Replacements in a minibinder against Maf

The target is the septum formation inhibitor Maf from Flavobacteriales.

Target sequence: MLITADTIVWFNNSALGKPKNRNEAVNMIKYLSNNSHEVISSVCISTNKTQTIINESTKVYFEKLSDNDTTYYASNYDVLDRAGSYGIQDYIGYLGISRIDGCYNNVLGFPTSLFCKTINKMKL

Starting binder sequence: MLVLVRLRGRTYHALEFPVGDMTFTVVFPEGSMGPRQRVRAVYLRDRSDEEIDDLLREDGEAVLVIER

In silico complex, binder last:
């Protein structure tokens, strides 16, 4: 059994990448501030006989973030390896993310709810 | 469940969850829990902590550990 997955941040009809530096991270977080975006994962589960593809979207809502909070977060946390320049589990998550619609773990980087349901149906 | 996994003295964040008689653990590279993770599934009945740690450090991708 082979499992591959990828997760993106989707906003304004484009995928947000990882920031090149902390200044780009600040700009990216300001872009998401006071808005909602989607975290979309795709998982491919391959067996000898079948291939199953699942997709999970979670909507994430940011409050309006001050310039000071945004700059502080981007300067002091590991944001450079994260699409959208944030992690919901970090400082920004308890400060500025007011709501999600969907799987929390999908925002962390893996869509566990839909994955578990799919694996159960596959009788592996 | 969000857990910590310790491999060769390094601590990694992970998501651990059972499905049937299997346990799945998605181990995230250091500092990388968040969107835009590629996950490489490894069926690990017999893989060492060293092998998992090497994958996390070298590729910068999350590792899916599967146990039965």
């Amino acid at each position: 059994m082979l499992i591959t997955a990828d997760t993106i941040v989707w906003f304004n009809n484009s995928a947000l990448g990882k920031p090149k530096n902390r200044n780009e991270a600040v700009n990216m977080i300001k872009y998401l501030s006071n808005n909602s975006h989607e975290v979309i994962s795709s998982v491919c589960i391959s067996t000898n006989k079948t291939q199953t593809i699942i997709n999970e979207s979670t909507k994430v809502y940011f409050e309006k973030l001050s310039d000071n909070d945004t700059t502080y977060y981007a300067s002091n946390y590991d944001v450079l390896d994260r699409a959208g320049s944030y992690g919901i589990q970090d400082y920004i998550g308890y400060l500025g993310i007011s709501r999600i619609d969907g799987c929390y773990n999908n925002v962390l980087g893996f869509p566990t709810s839909l994955f578990c349901k799919t694996i159960n149906k596959m009788k592996l | 469940m969000l857990v910590l996994v310790r491999l060769r003295g390094r601590t990694y964040h992970a998501l651990e969850f059972p499905v049937g008689d299997m346990t799945f653990t998605v181990v995230f590279p250091e500092g990388s829990m968040g969107p835009r993770q590629r996950v490489r599934a490894v069926y690990l009945r017999d893989r060492s902590d060293e092998e998992i740690d090497d994958l996390l450090r070298e590729d910068g991708e999350a590792v899916l550990v599967i146990e039965r």

All structures and binding effects described here are predicted by computation, and none has been measured.

1. The binder takes E30N, Q37R and A41S. E30 has no lasting contact, Q37 grazes target A5, D6, T7 and G109, and A41 lies against target I3, pairing with its backbone. Predicted binding moves upward, and this design becomes the incumbent. R37 forms a salt bridge with target D6, S41 adds a hydrogen bond to the I3 backbone, and N30 brushes target D81. Binder Y43 also bonds to the backbone of target M1. The new polar contacts plausibly help, though no replacement is isolated.

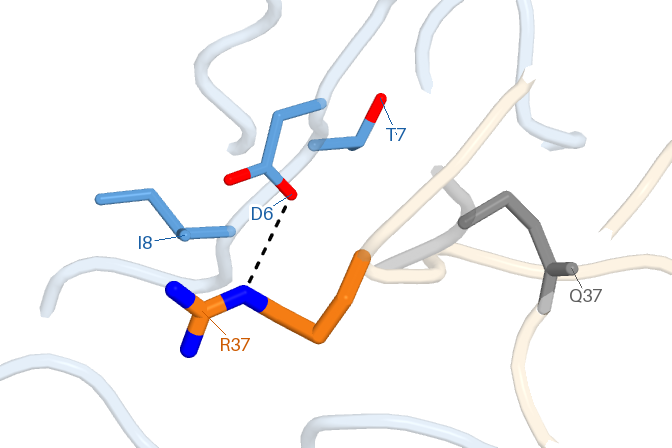
Q37R beside target D6, T7 and I8, with the old binder laid onto the new pose; in the close-ups the old side chain is gray, the new one orange and target residues blue. Throughout, dashed lines are the polar contacts of just the one model drawn; the discussion ignores those that don't recur across predictions.

2. Next come S41N and I66D. S41 hydrogen-bonds to target I3, while I66 skims target M1 and I3. Carrying these, the binder is predicted to attach much less firmly. No reliable pose emerges. Asparagine may crowd the paired strands, or aspartate may sit badly near hydrophobic side chains.

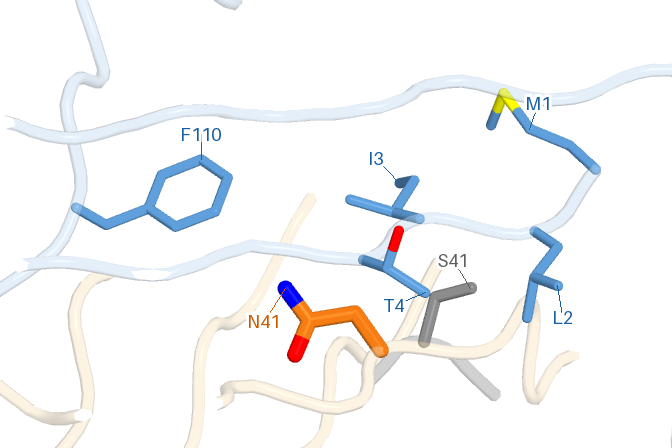
S41N with target M1, L2, I3, T4 and F110.

3. This design combines L15F, R40V and S41D. L15 rests on target N105 and L108, R40 grazes target L2 and I3, and S41 bonds to I3. The variant is expected to bind far less avidly than the incumbent. Its placement is uncertain, so I can only suspect the charge beside the target's backbone or the extra bulk against its helix.

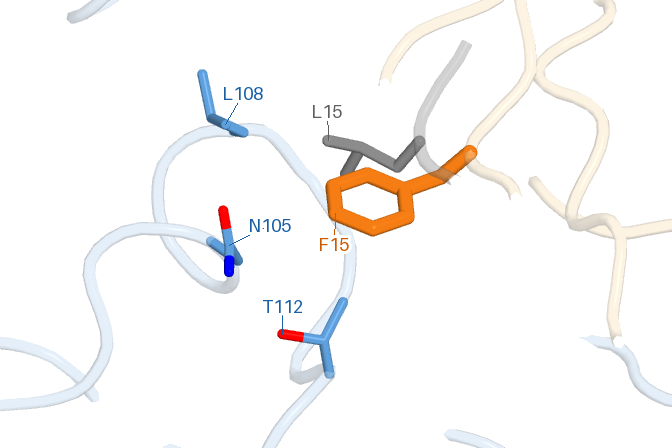
L15F with target N105, L108 and T112.

4. M33W comes with R68I. M33 touches target Q89 and makes backbone hydrogen bonds with target R82 and Q89; R68 bonds to the backbone of target L124. The predicted direction for binding is downward. W33 lies against target Q89 and L108 and keeps the R82 bond but not the Q89 one, while I68, lacking a polar side chain, loses contact. Either loss could matter.

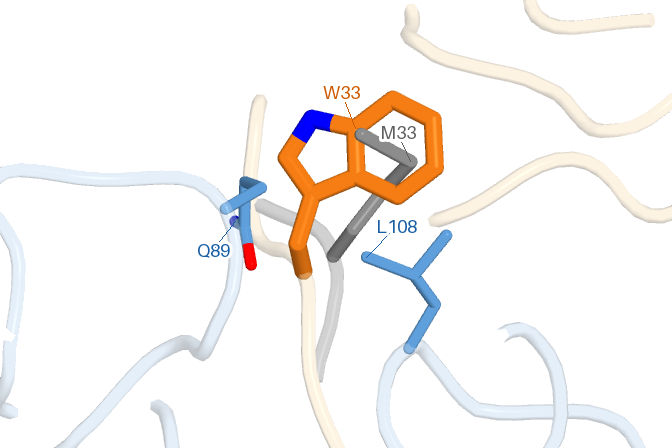
M33W with target Q89 and L108.

5. M33E and P35Q alter one binder loop. M33 engages target R82 and Q89; P35 sits on target V9 and V39 and has a backbone bond with target A83. With both replacements, modelled attachment is much weaker. E33 finds no stable partner, and Q35 merely brushes target T7 and A83. The loop probably needs the nonpolar surface of these side chains, or proline's rigidity, to stay seated.

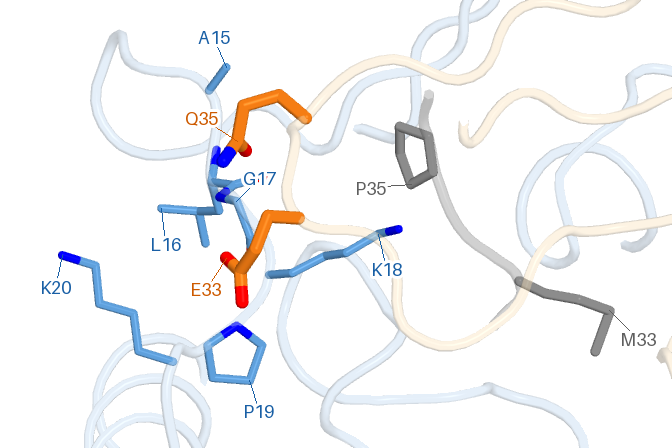
P35Q and M33E with target A15, L16, G17, K18, P19 and K20, the old binder laid onto the new pose.

6. The replacements are V26L and G34K. V26 contacts target F110, and G34 makes a backbone hydrogen bond with target L108. This variant is predicted to bind less avidly than the incumbent. L26 still reaches F110, but K34 disengages. Binder L15, F28 and M33 also lose contacts with target L108, G109 and R82, respectively. Glycine may permit a close approach or backbone turn that lysine cannot.

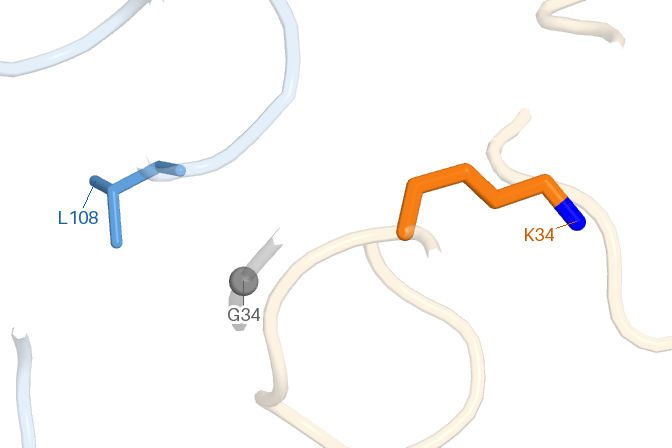
G34K with target L108, the old binder laid onto the new pose.

7. S41Q is paired with I66N. S41 hydrogen-bonds to target I3, and I66 lightly touches target M1 and I3. Computed binding heads steeply downward. Q41 still touches I3, but its hydrogen bonds are gone, including the one between backbones, and N66 only grazes M1. Binder R68 also releases target L124. The longer side chain at 41 may push the strands apart.

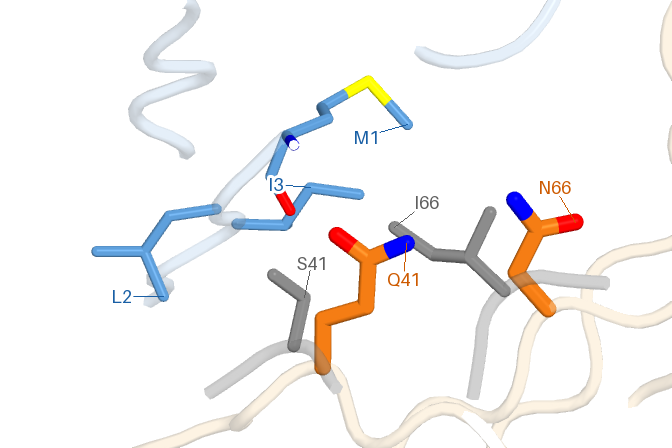
S41Q and I66N with target M1, L2 and I3.

8. Here the binder takes L2E and R36H. Its L2 just reaches target L108, and R36 pairs with the backbone of target T7. So changed, it is predicted to attach more firmly, and it becomes the incumbent. E2 and H36 repeat the old contacts, while binder N30 settles against target D81. That small gain hardly explains the result, but position 36 evidently keeps its backbone bond with either side chain.

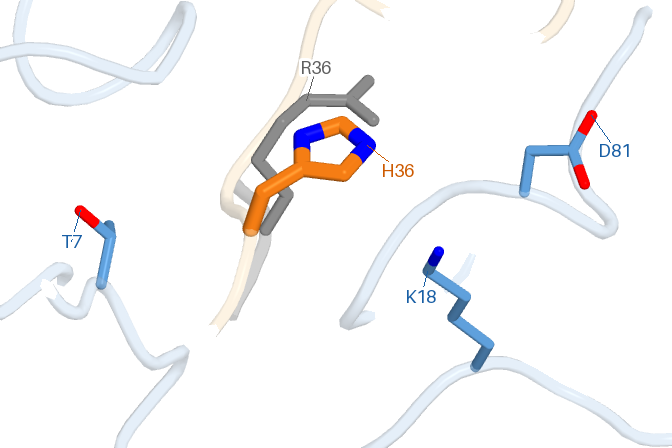
R36H with target T7, K18 and D81.

9. R37N and R40N remove two arginines. R37 forms the salt bridge with target D6 and leans on target I8; R40 touches target L2. The variant is expected to bind about as well as the incumbent, which stays. Both asparagines make only glancing contact. Binder R38 loses its backbone bond with target A5, while binder P35 gains one with target A83. The salt bridge thus seems dispensable here, perhaps because the loop compensates.

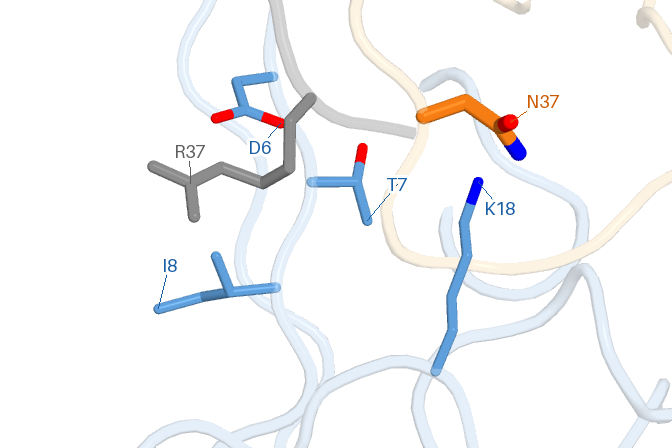
R37N with target D6, T7, I8 and K18.

10. This design carries M33K and R68V. M33 rests on target L108 and has a backbone bond with target R82, while R68 bonds to target L124. Predicted binding goes sharply downward. K33 keeps the R82 bond and engages target Q89 but leaves L108, and V68 makes no lasting contact. Binder N30 also comes away from target D81. Charged lysine may cover L108 poorly, though the loss at 68 could contribute too.

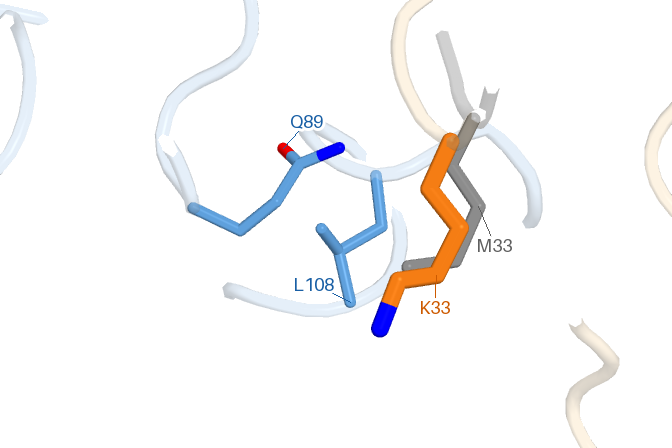
M33K with target Q89 and L108.

11. R37F accompanies S41T. R37 contacts target D6 and I8, and S41 bonds to target I3. Carrying the pair, the binder is expected to hold much less firmly. F37 gives up the salt bridge, spreads over target I8, G17, K18 and A83, and bonds to the backbone of target T7. T41 loses its hydrogen bonds. Since design 9 tolerates losing the salt bridge, I suspect threonine's extra methyl group disturbs the strand pairing.

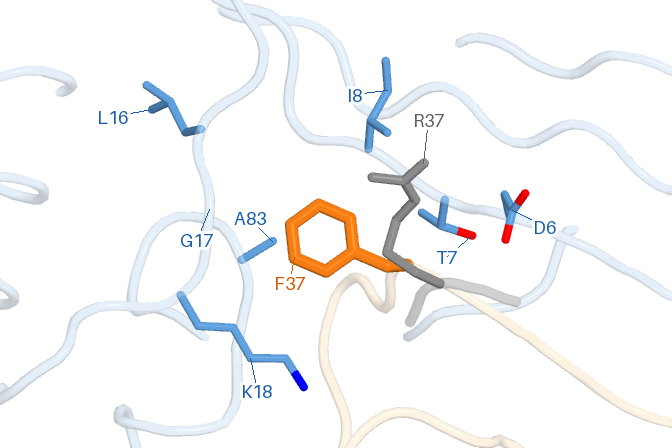
R37F with target D6, T7, I8, L16, G17, K18 and A83.

12. The next design has S32I, L64F and R68N. S32 skims target D78, D81 and R82, L64 nestles against target I3 and F110, and R68 bonds to target L124. The model has this variant binding far less avidly than the incumbent. I32 gains a hold on R82, but F64 and N68 both disengage, and binder R37 loses its salt bridge. An aromatic ring may not fit where leucine does.

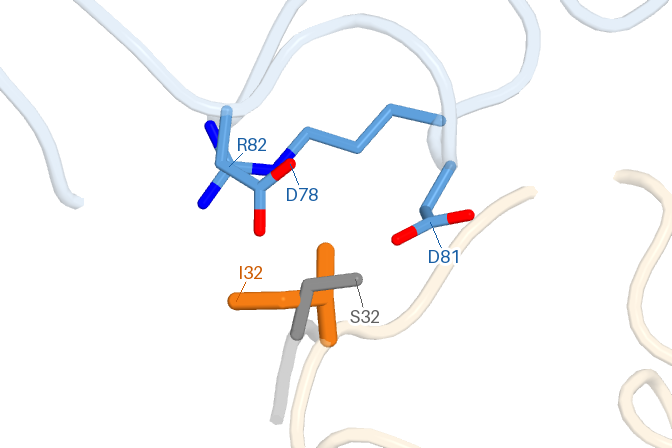
S32I with target D78, D81 and R82.

13. F17L comes with M22F. F17 covers target F110, T112, F115 and C116, whereas M22 grazes target M1, I119 and L124. The predicted direction is strongly downward. The complex cannot be placed with confidence. Leucine may underfill the hydrophobic patch beneath F17, although a rigid ring at 22 could also interfere.

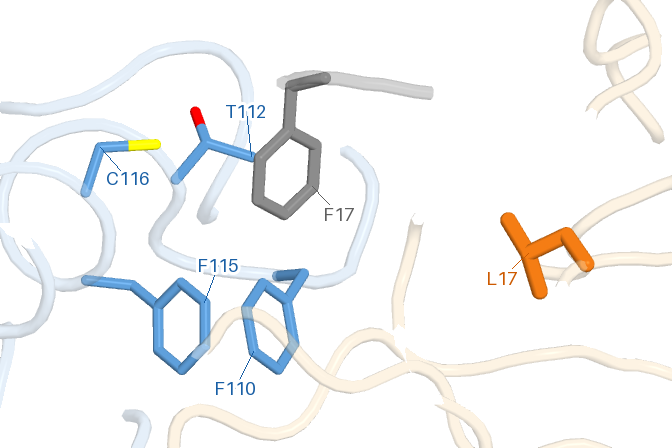
F17L with target F110, T112, F115 and C116, the variant laid onto the earlier design's pose.

14. F17W, V19I and F24T arrive together. F17 covers the patch around target F115, V19 meets target C116, I119 and N120, and F24 contacts target M1, I3, F115 and I119. With these, predicted attachment is much weaker. There is no dependable pose. Enlarging two side chains while shrinking a third probably spoils the fit against the target helix.

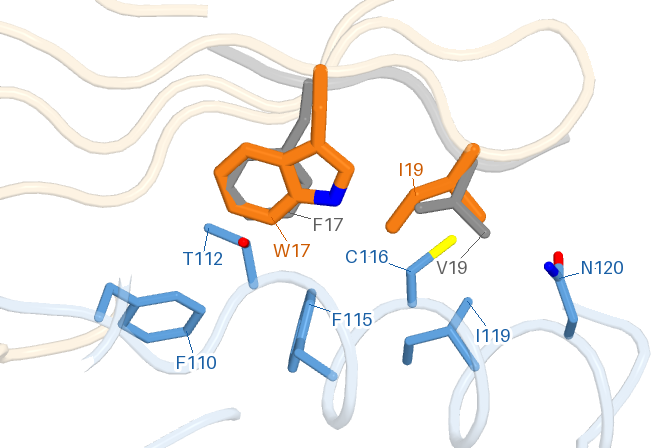
F17W and V19I with target F110, T112, F115, C116, I119 and N120.

15. This design makes F24L, F28I and R37E. F24 spans target M1, I3, F115 and I119, F28 lies on target L108 and G109, and R37 pairs with target D6. It is expected to bind far less avidly than the incumbent. Its pose is unresolved. Losing both rings would reduce hydrophobic coverage, and glutamate could repel D6.

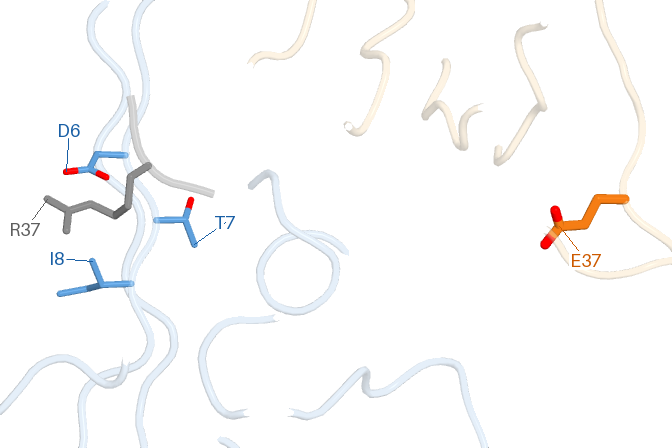
R37E with target D6, T7 and I8, the variant laid onto the earlier design's pose.

16. E2N is combined with L64W. Binder E2 brushes target L108, and L64 fits against target I3 and F110. Modelled binding turns steeply downward. N2 behaves like E2, but W64 loses contact. Binder H36 also loses its backbone bond with target T7, and a new salt bridge from binder E61 to target K18 does not make up the difference. As with phenylalanine, bulk at 64 is the likely problem.

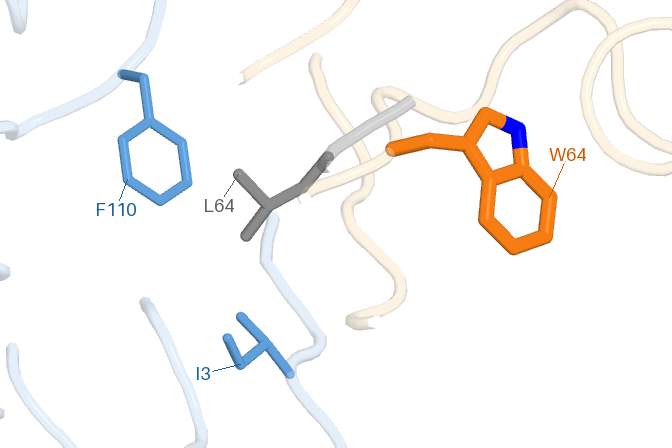
L64W with target I3 and F110.

17. The replacements are L4E and G31R, at binder positions with no lasting target contact. Carrying them, the binder is predicted to attach more firmly, and this design becomes the incumbent. Neither new side chain engages the target, so the contacts offer no explanation. An effect on the binder's own fold is possible.

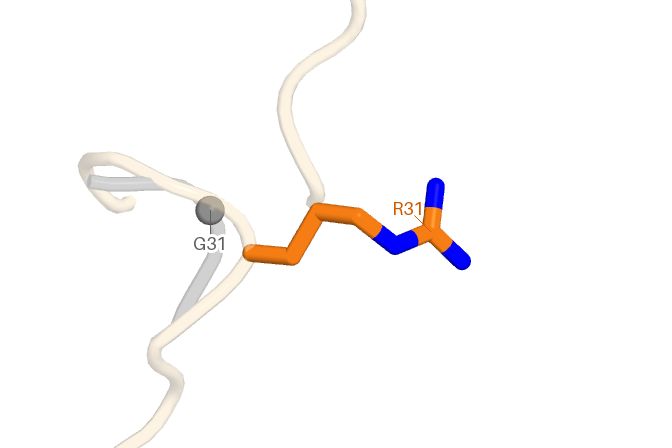
G31R, with no target residue close enough to be drawn.

18. R37G is paired with S41V. R37 contacts target D6 and I8, and S41 hydrogen-bonds to target I3. The variant is expected to bind much less avidly than the incumbent. G37 makes only a backbone bond with target T7, and V41 touches I3 without bonding. Binder H36 and R38 lose their backbone bonds with target T7 and A5. A branched side chain at 41 again seems to upset the pairing, and flexible glycine may loosen it further.

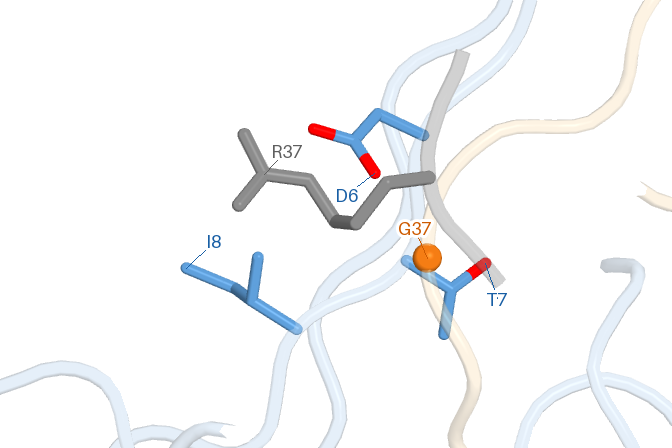
R37G with target D6, T7 and I8.

19. This design introduces R40Y and E61Y. R40 skims target I3 and T4, and E61 skims target K18. The computed direction for binding is downward. Y40 adds no contact and Y61 loses touch, while binder F24, F28 and R37 come away from target I3, L108 and I8, respectively. The rings may shift their neighbours, and removing the acid near K18 may cost some attraction.

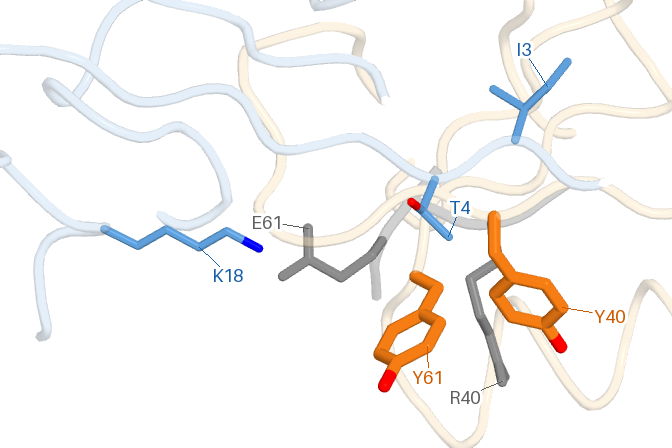
R40Y and E61Y with target I3, T4 and K18.

Design 17 is the best overall, carrying L2E, L4E, E30N, G31R, R36H, Q37R and A41S. It is predicted to bind far better than the starting design, with a confidently modelled interface.

Final binder sequence: MEVEVRLRGRTYHALEFPVGDMTFTVVFPNRSMGPHRRVRSVYLRDRSDEEIDDLLREDGEAVLVIER

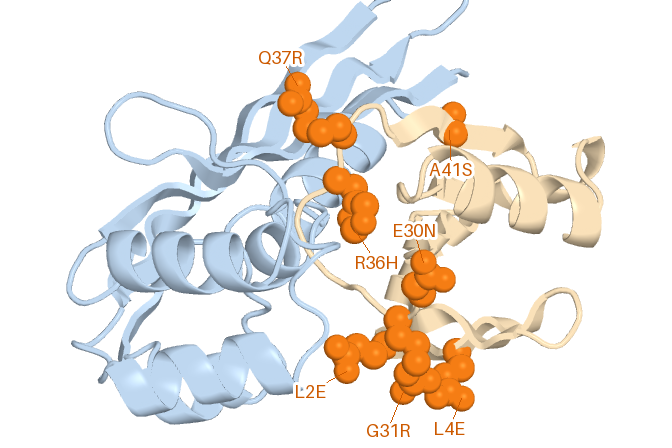
The final complex, with the target pale blue, the binder pale orange and side chains that differ from the start as orange spheres.

The predictions favor a binder that pairs its backbone with target I3, A5 and T7, here through S41, V39, R38 and H36. Position 41 does best small: serine adds a hydrogen bond, and every design with a larger residue there fares much worse. At binder position 37, arginine complements target D6, although asparagine appears tolerable.

They also favor a closely fitted hydrophobic face. Binder F17, V19, F24 and V26 cover target F110 and the helix bearing F115, C116 and I119. Binder L15 and F28 meet target L108, and L64 fits against target I3 and F110. Around these, the preferred designs keep M33, G34 and P35 in the binder's loop, and R68 bonded to target L124.

The changes to avoid appear to be bulk at binder positions 41 and 64, charge at 33, loss of G34, P35 or R68, and resizing of the interface phenylalanines. Because replacements always come in groups, each of these preferences remains an inference.